# Minibinder design review: carboxymuconolactone decarboxylase-like target

The target is a carboxymuconolactone decarboxylase-like domain-containing protein from Mycobacteriales.

Target sequence: MTNENGQRAAAGLATMRGMLGPEVVERLTKRNEIAPNWHRWTTEVLFGDAWQGADLDLRTRSMITVAALIPLSFPRELGLHMRGALHNGVTIEELAAIIQHVGFYAGWPAAGQSLNILTEIASETVDDHVS

Starting binder sequence: GRTYDEDLDLLAIALNRFWEEAERNGLEAGERFYRSSLAAAGFSPEDREAFLKPARDAYRRRARR

Structure prediction before any mutation:
Amino acid sequence: MTNENGQRAAAGLATMRGMLGPEVVERLTKRNEIAPNWHRWTTEVLFGDAWQGADLDLRTRSMITVAALIPLSFPRELGLHMRGALHNGVTIEELAAIIQHVGFYAGWPAAGQSLNILTEIASETVDDHVS
Amino acid sequence: GRTYDEDLDLLAIALNRFWEEAERNGLEAGERFYRSSLAAAGFSPEDREAFLKPARDAYRRRARR
């Protein structure tokens, strides 16, 4: 590995680890023979370059990503990115506002499902404080 | 030698272990561990510091209050 490619990889891995957790990072060590560049491009391009752009900060990028996922049928990815948004400084209240706003344009049922996911995430943070 | 993909795997493993060490023994201990892991993997001192910065920044953002 050259050190130039390593810097993008290190930035991408760090962003993924903080936002999405250790399991997402661990999966990068399992290569897909059909799509051998998939993990490299995810790490170096998506997270190591696009997410590092100075034109939108991490917080704003997370809000946009959550908004885009609400009308899609990917609840696991939506949950991961809601947690990633919290990591990047978005609040539960802001996420609820995003969900409801997107629901007026993209569909109330998708917003309802998204609110269920957010509610579960919010209850985890409250329960952690009690323990 | 190691391939690029093998180096990427080493970075991924080292990063997860950095987080574990930082959670267990604090950020400074995690940073020492990460530097040591990167040195063992053959990265230059300049690149080790460049790789450490995003790891430290991400750890400091973790959602505990």

All structures and binding outcomes here are computed predictions, not measurements.

## Step 1: N16V

In binder helix 1, N16 hydrogen-bonds to target R17 and the P22 backbone and touches P22 and V25. Valine leaves predicted binding about unchanged and is not kept. V16 touches only target V25, while binder L8 gains target L13 and T43, and binder L15 gains target A14. This packing may offset the lost hydrogen bonds.

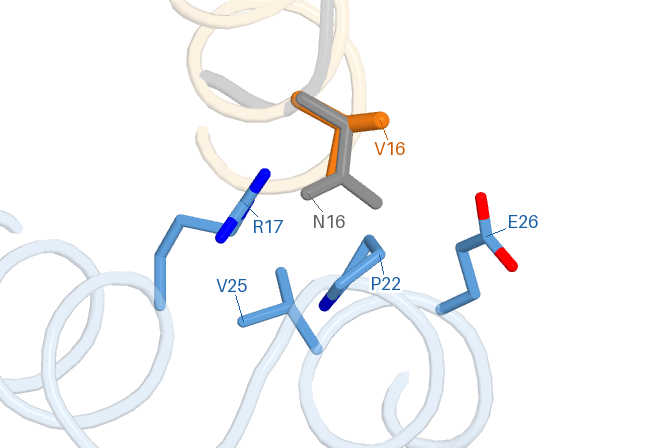
N16V beside target R17, P22, V25 and E26, with the old side chain gray, the new one orange and target residues blue. The close-ups each come from a single predicted structure, whose polar contacts are dashed; the text goes by what most predictions agree on, which may be fewer bonds.

## Step 2: D9N

Binder D9, in helix 1, lies against target T29. The replacement brings a predicted gain and becomes the best design so far. N9 still meets T29, binder L8 gains target L13, H39 and T43, and binder A12 loosens from L13. Removing the charge while keeping the shape may let the helix settle better.

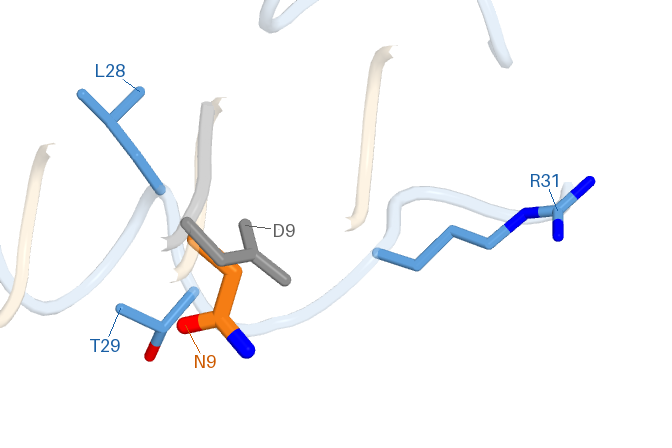
D9N with target L28, T29 and R31.

## Step 3: W19Y/R61F/R62L

Binder W19, in helix 1, covers target R17 and G18. In helix 3, R61 contacts target L58 and H87, and R62 grazes H87. A large predicted loss follows, and the set is dropped.

Y19 keeps only target R17, F61 meets target H87 and N88, and L62 meets H87. Binder D5 loses its salt bridge to target R31. The smaller ring at 19 may contribute, but no replacement is isolated.

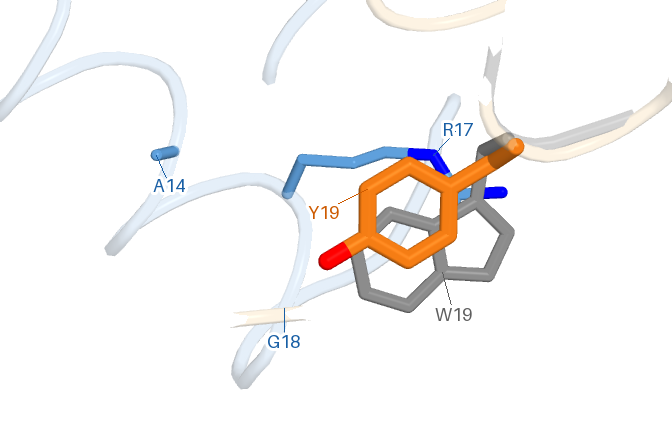
W19Y with target A14, R17 and G18.

## Step 4: N16L

Leucine replaces binder N16, the hydrogen-bond partner of target R17 and P22. The prediction holds roughly level, so N16 stays. L16 rests against target P22, V25 and E26, suggesting that nonpolar contact can stand in for those bonds.

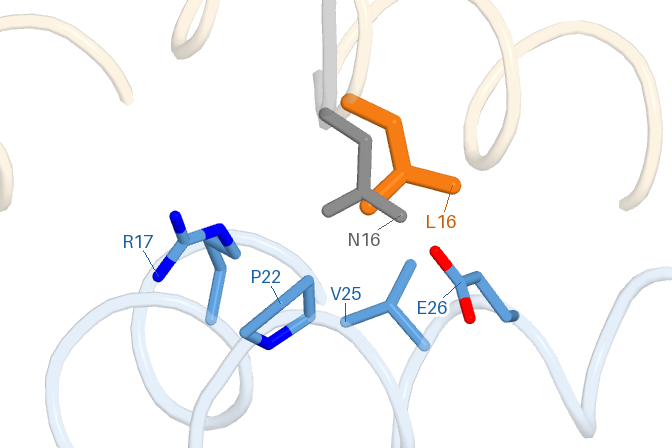
N16L with target R17, P22, V25 and E26.

## Step 5: P54L

Binder P54, in helix 3, sits against target A10 and A11. Leucine causes a large predicted loss and is discarded. It touches the same alanines, but binder A50 loses target Q7. The bulkier side chain may hold the helices apart.

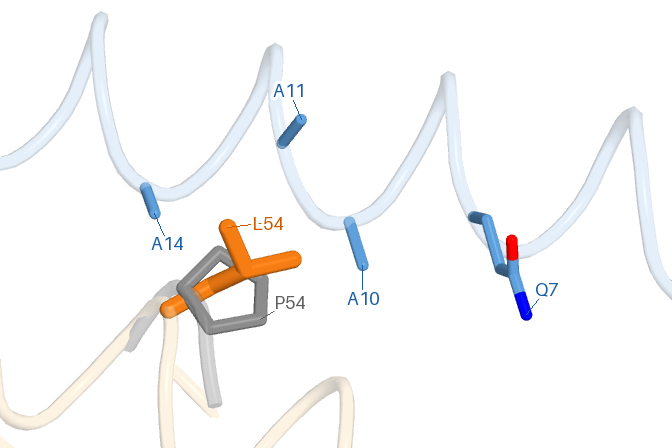
P54L with target Q7, A10, A11 and A14.

## Step 6: R61K

Binder R61, lying against target L58 and H87, becomes lysine. Predicted binding is about the same, and arginine stays. K61 only brushes target L58, H87 and N88, so close packing here seems dispensable, at least when the positive charge remains.

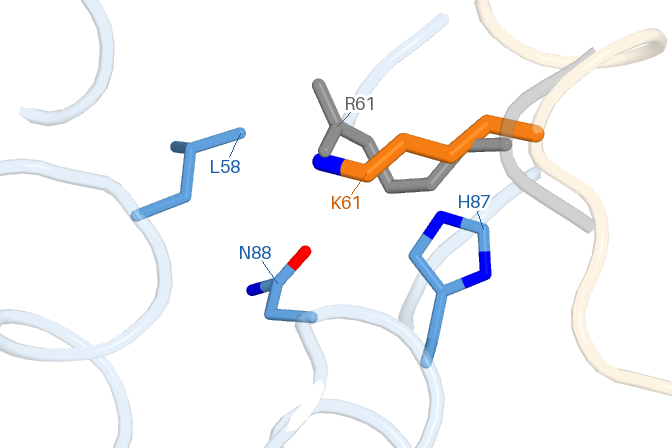
R61K with target L58, H87 and N88.

## Step 7: W19D/A50Q/R61L

Binder W19 covers target R17 and G18, while in helix 3, A50 meets target Q7 and R61 meets target L58 and H87. The combination is rejected after a large predicted loss. The binder cannot be placed reliably, so its new contacts are unknown. Trading a broad ring for a small charged group is a plausible cause, though the other replacements may share the blame.

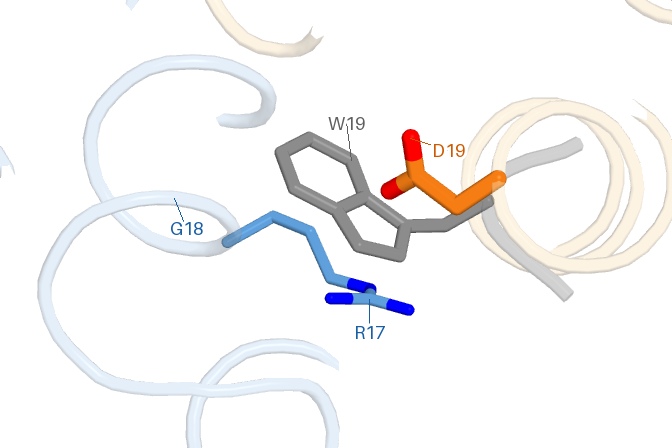
W19D with target R17 and G18.

## Step 8: A50L

Binder A50, touching target Q7, becomes leucine. The predicted effect is neutral, and alanine stays. L50 only skims target N3 and Q7, so the added bulk apparently finds little to grip.

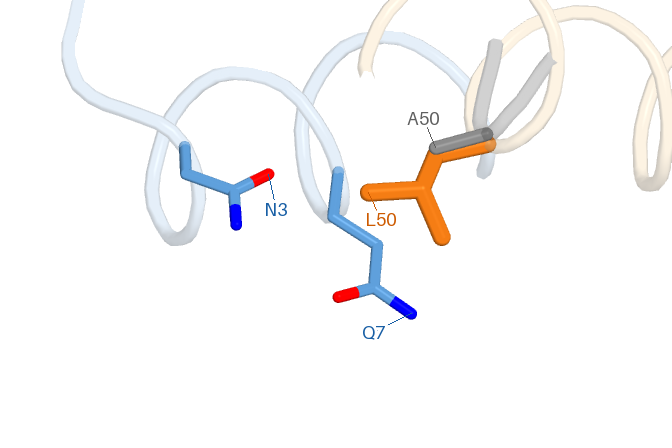
A50L with target N3 and Q7.

## Step 9: P54K

Lysine replaces binder P54 opposite target A10 and A11. The predicted loss is large, and proline remains. K54 touches both alanines, so the contacts do not explain the result. Taken with P54L, it suggests that proline's compactness or its backbone constraint matters.

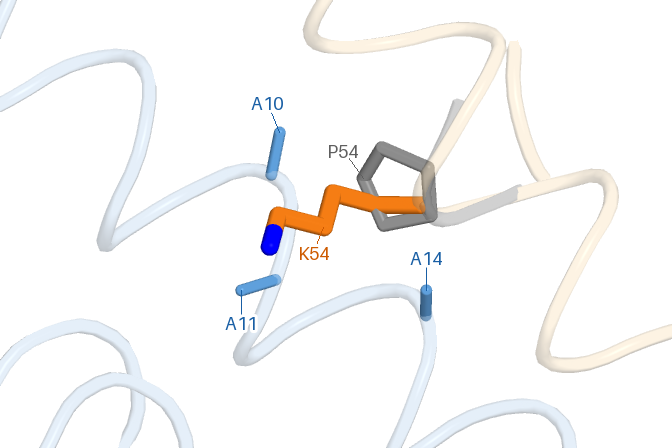
P54K with target A10, A11 and A14.

## Step 10: A41S

Binder A41, in helix 2, has no lasting contact with the target. Serine makes no appreciable predicted difference and is not adopted. It forms no steady contact either, which probably explains the indifference.

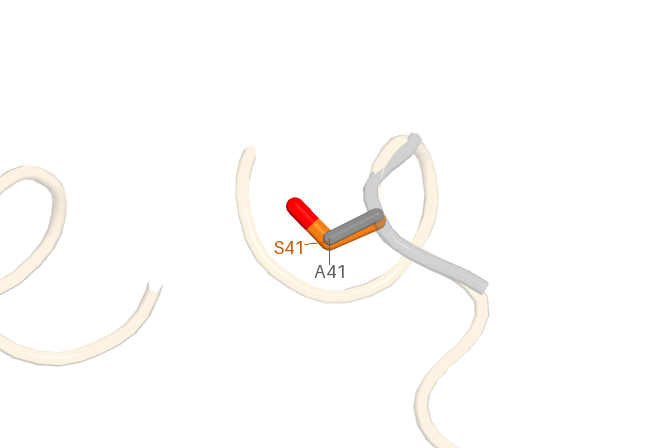
A41S, with no target residue near enough to draw.

## Step 11: A12F

Binder A12, in helix 1, lightly touches target L13, V25 and T29. Phenylalanine gives a predicted loss and is dropped. The ring engages target L13, R17, P22 and V25, but its neighbours shift: among other changes, binder L8 loses target T43 and binder N9 loses target T29. It may be wedging the helix out of a better fit.

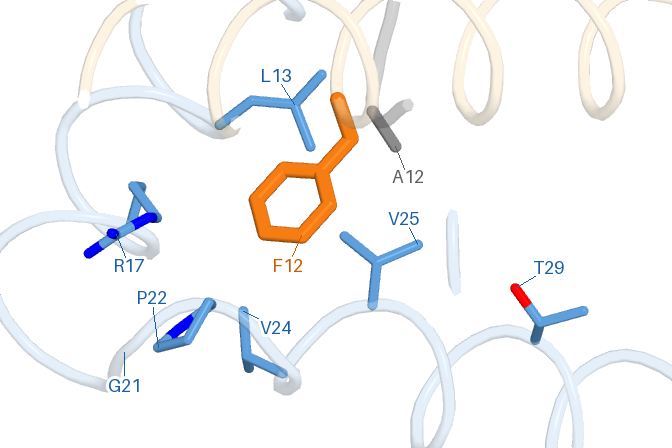
A12F with target L13, R17, G21, P22, V24, V25 and T29.

## Step 12: D7W

Binder D7, in helix 1, touches target M1 and hydrogen-bonds to its backbone. The result is a predicted loss, so aspartate stays. W7 still touches M1 but lacks the bond, and binder P54 loses target A10. A hydrogen-bond acceptor likely serves better here than a large ring.

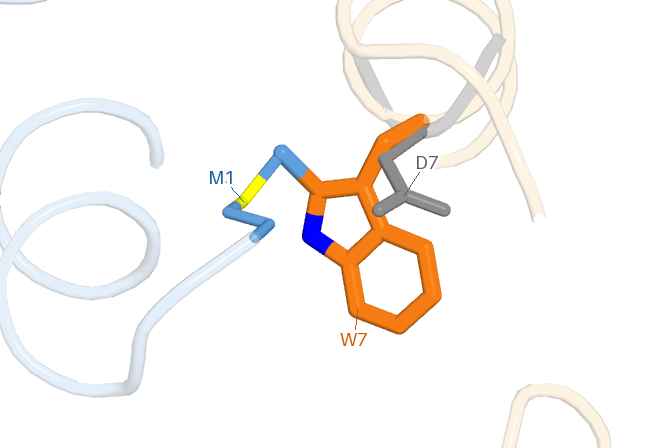
D7W with target M1.

## Step 13: N16L/F51Y/A55V

Binder N16 bonds to target R17 and P22. In helix 3, F51 lies over target G6, Q7 and A10, and A55 grazes target A14. Together the replacements yield a predicted gain and form the best design so far.

L16 meets target P22, V25 and E26, and binder L15 gains target A14 and V25. Y51 keeps the ring's contacts, adds target N3 and hydrogen-bonds to the target T2 backbone. V55 only brushes target A10 and A14. Since N16L alone is neutral, the tyrosine hydroxyl is a plausible contributor, but neither F51Y nor A55V is tested separately.

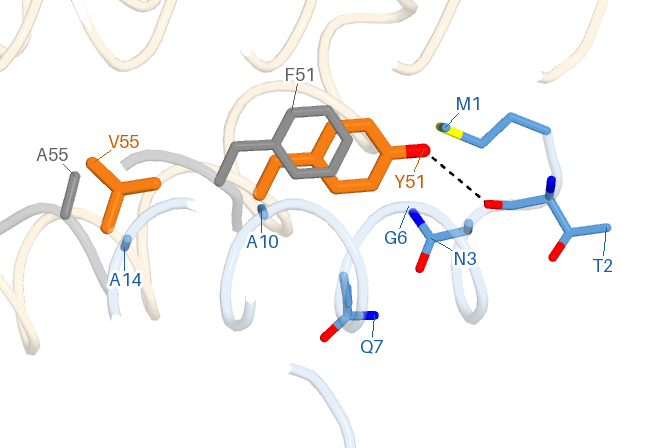
F51Y and A55V with target M1, T2, N3, G6, Q7, A10 and A14.

## Step 14: R62W

Binder R62, near the end of helix 3, makes only glancing contact with target H87. Tryptophan produces a predicted gain and is carried forward. W62 nestles among target T15, G18, M19, L58 and H87 and hydrogen-bonds to N88. The indole probably suits this partly nonpolar site by pairing a broad face with a hydrogen-bond donor.

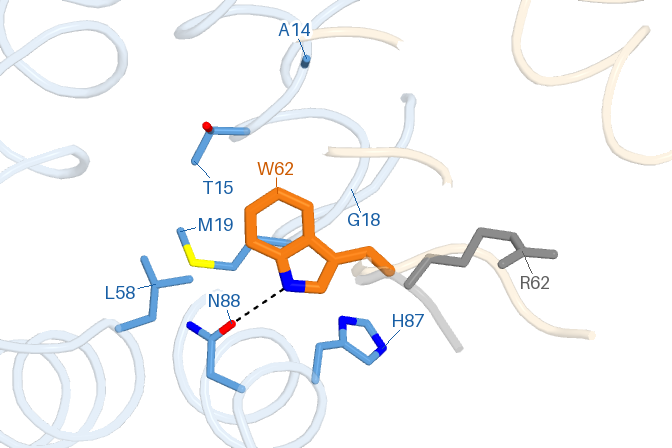
R62W with target A14, T15, G18, M19, L58, H87 and N88.

## Step 15: L8M/A12F/V55W

In binder helix 1, L8 contacts target L13, H39 and T43, and A12 meets L13. Binder V55 skims target A10 and A14. This step ends in a large predicted loss and is discarded. No dependable binding arrangement emerges, so the new contacts cannot be read. Crowding is a reasonable guess, since A12F is unfavorable alone in step 11 and W55 adds more bulk.

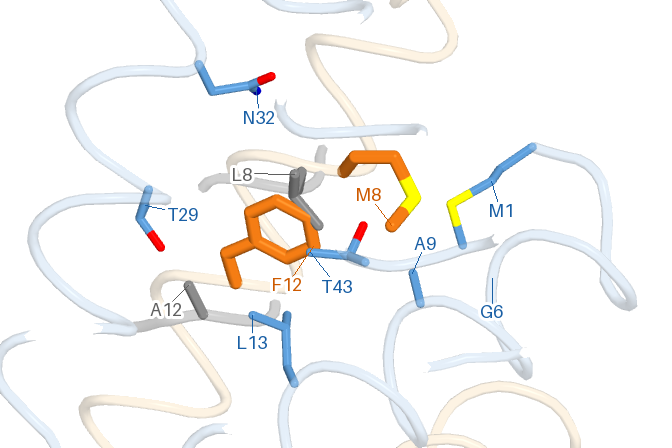
L8M and A12F with target M1, G6, A9, L13, T29, N32 and T43.

## Step 16: Y4S/W19Y/R61I

Binder Y4, in helix 1, touches target M1 and R40 and hydrogen-bonds to E44. Binder W19 covers target R17 and G18, and binder R61 meets target L58. A predicted loss leaves the best design so far in place.

S4 only grazes target R40, Y19 loses target G18, and I61 has no steady partner. Binder D47 and Y51 lose their hydrogen bonds to target N3 and T2, respectively. A new salt bridge from binder E23 to target R17 apparently cannot compensate, although the cost of each replacement is unknown.

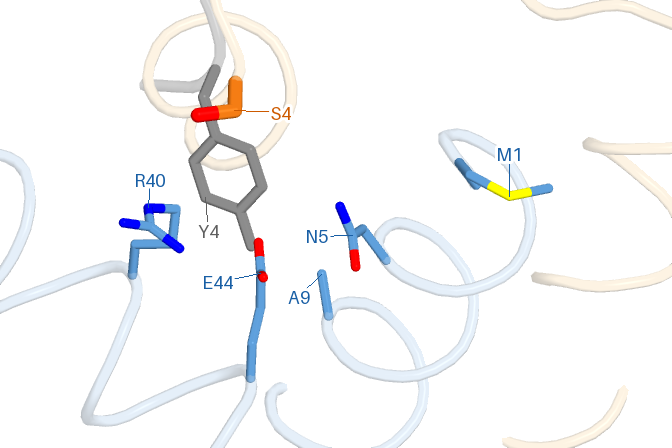
Y4S with target M1, N5, A9, R40 and E44.

## The best design overall

The best design comes from step 14 and carries D9N/N16L/F51Y/A55V/R62W, a large predicted gain over the start, with a confidently modelled interface.

Final binder sequence: GRTYDEDLNLLAIALLRFWEEAERNGLEAGERFYRSSLAAAGFSPEDREAYLKPVRDAYRRWARR

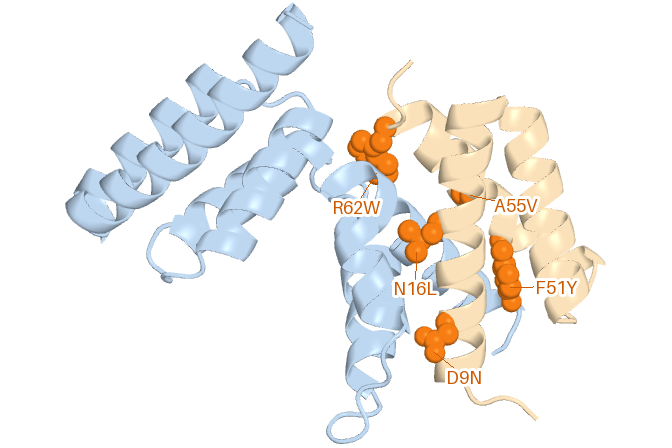
The final complex, with the target pale blue, the binder pale orange and side chains that differ from the start as orange spheres.

## What this target wants from a binder

The predictions favor an interface carried by binder helices 1 and 3. The clearest preferences are neutral N9 over aspartate beside target T29, and W62 in the site formed by target M19, L58, H87 and N88. They also favor polar groups that reach the target's N-terminal backbone: binder D7 and, on evidence from a combined step, Y51.

In helix 1, binder L8 and L15 supply nonpolar packing around target L13. Aromatic Y4 and W19 look worth keeping, although they are only replaced in combinations. Binder position 16 accepts asparagine, valine or leucine, and A41S, A50L and R61K make little predicted difference.

The predictions disfavor longer side chains in place of binder P54, which faces small target alanines, and bulky rings at binder positions 7 and 12. Added bulk appears to help where it fills an open site without dislodging neighbouring contacts.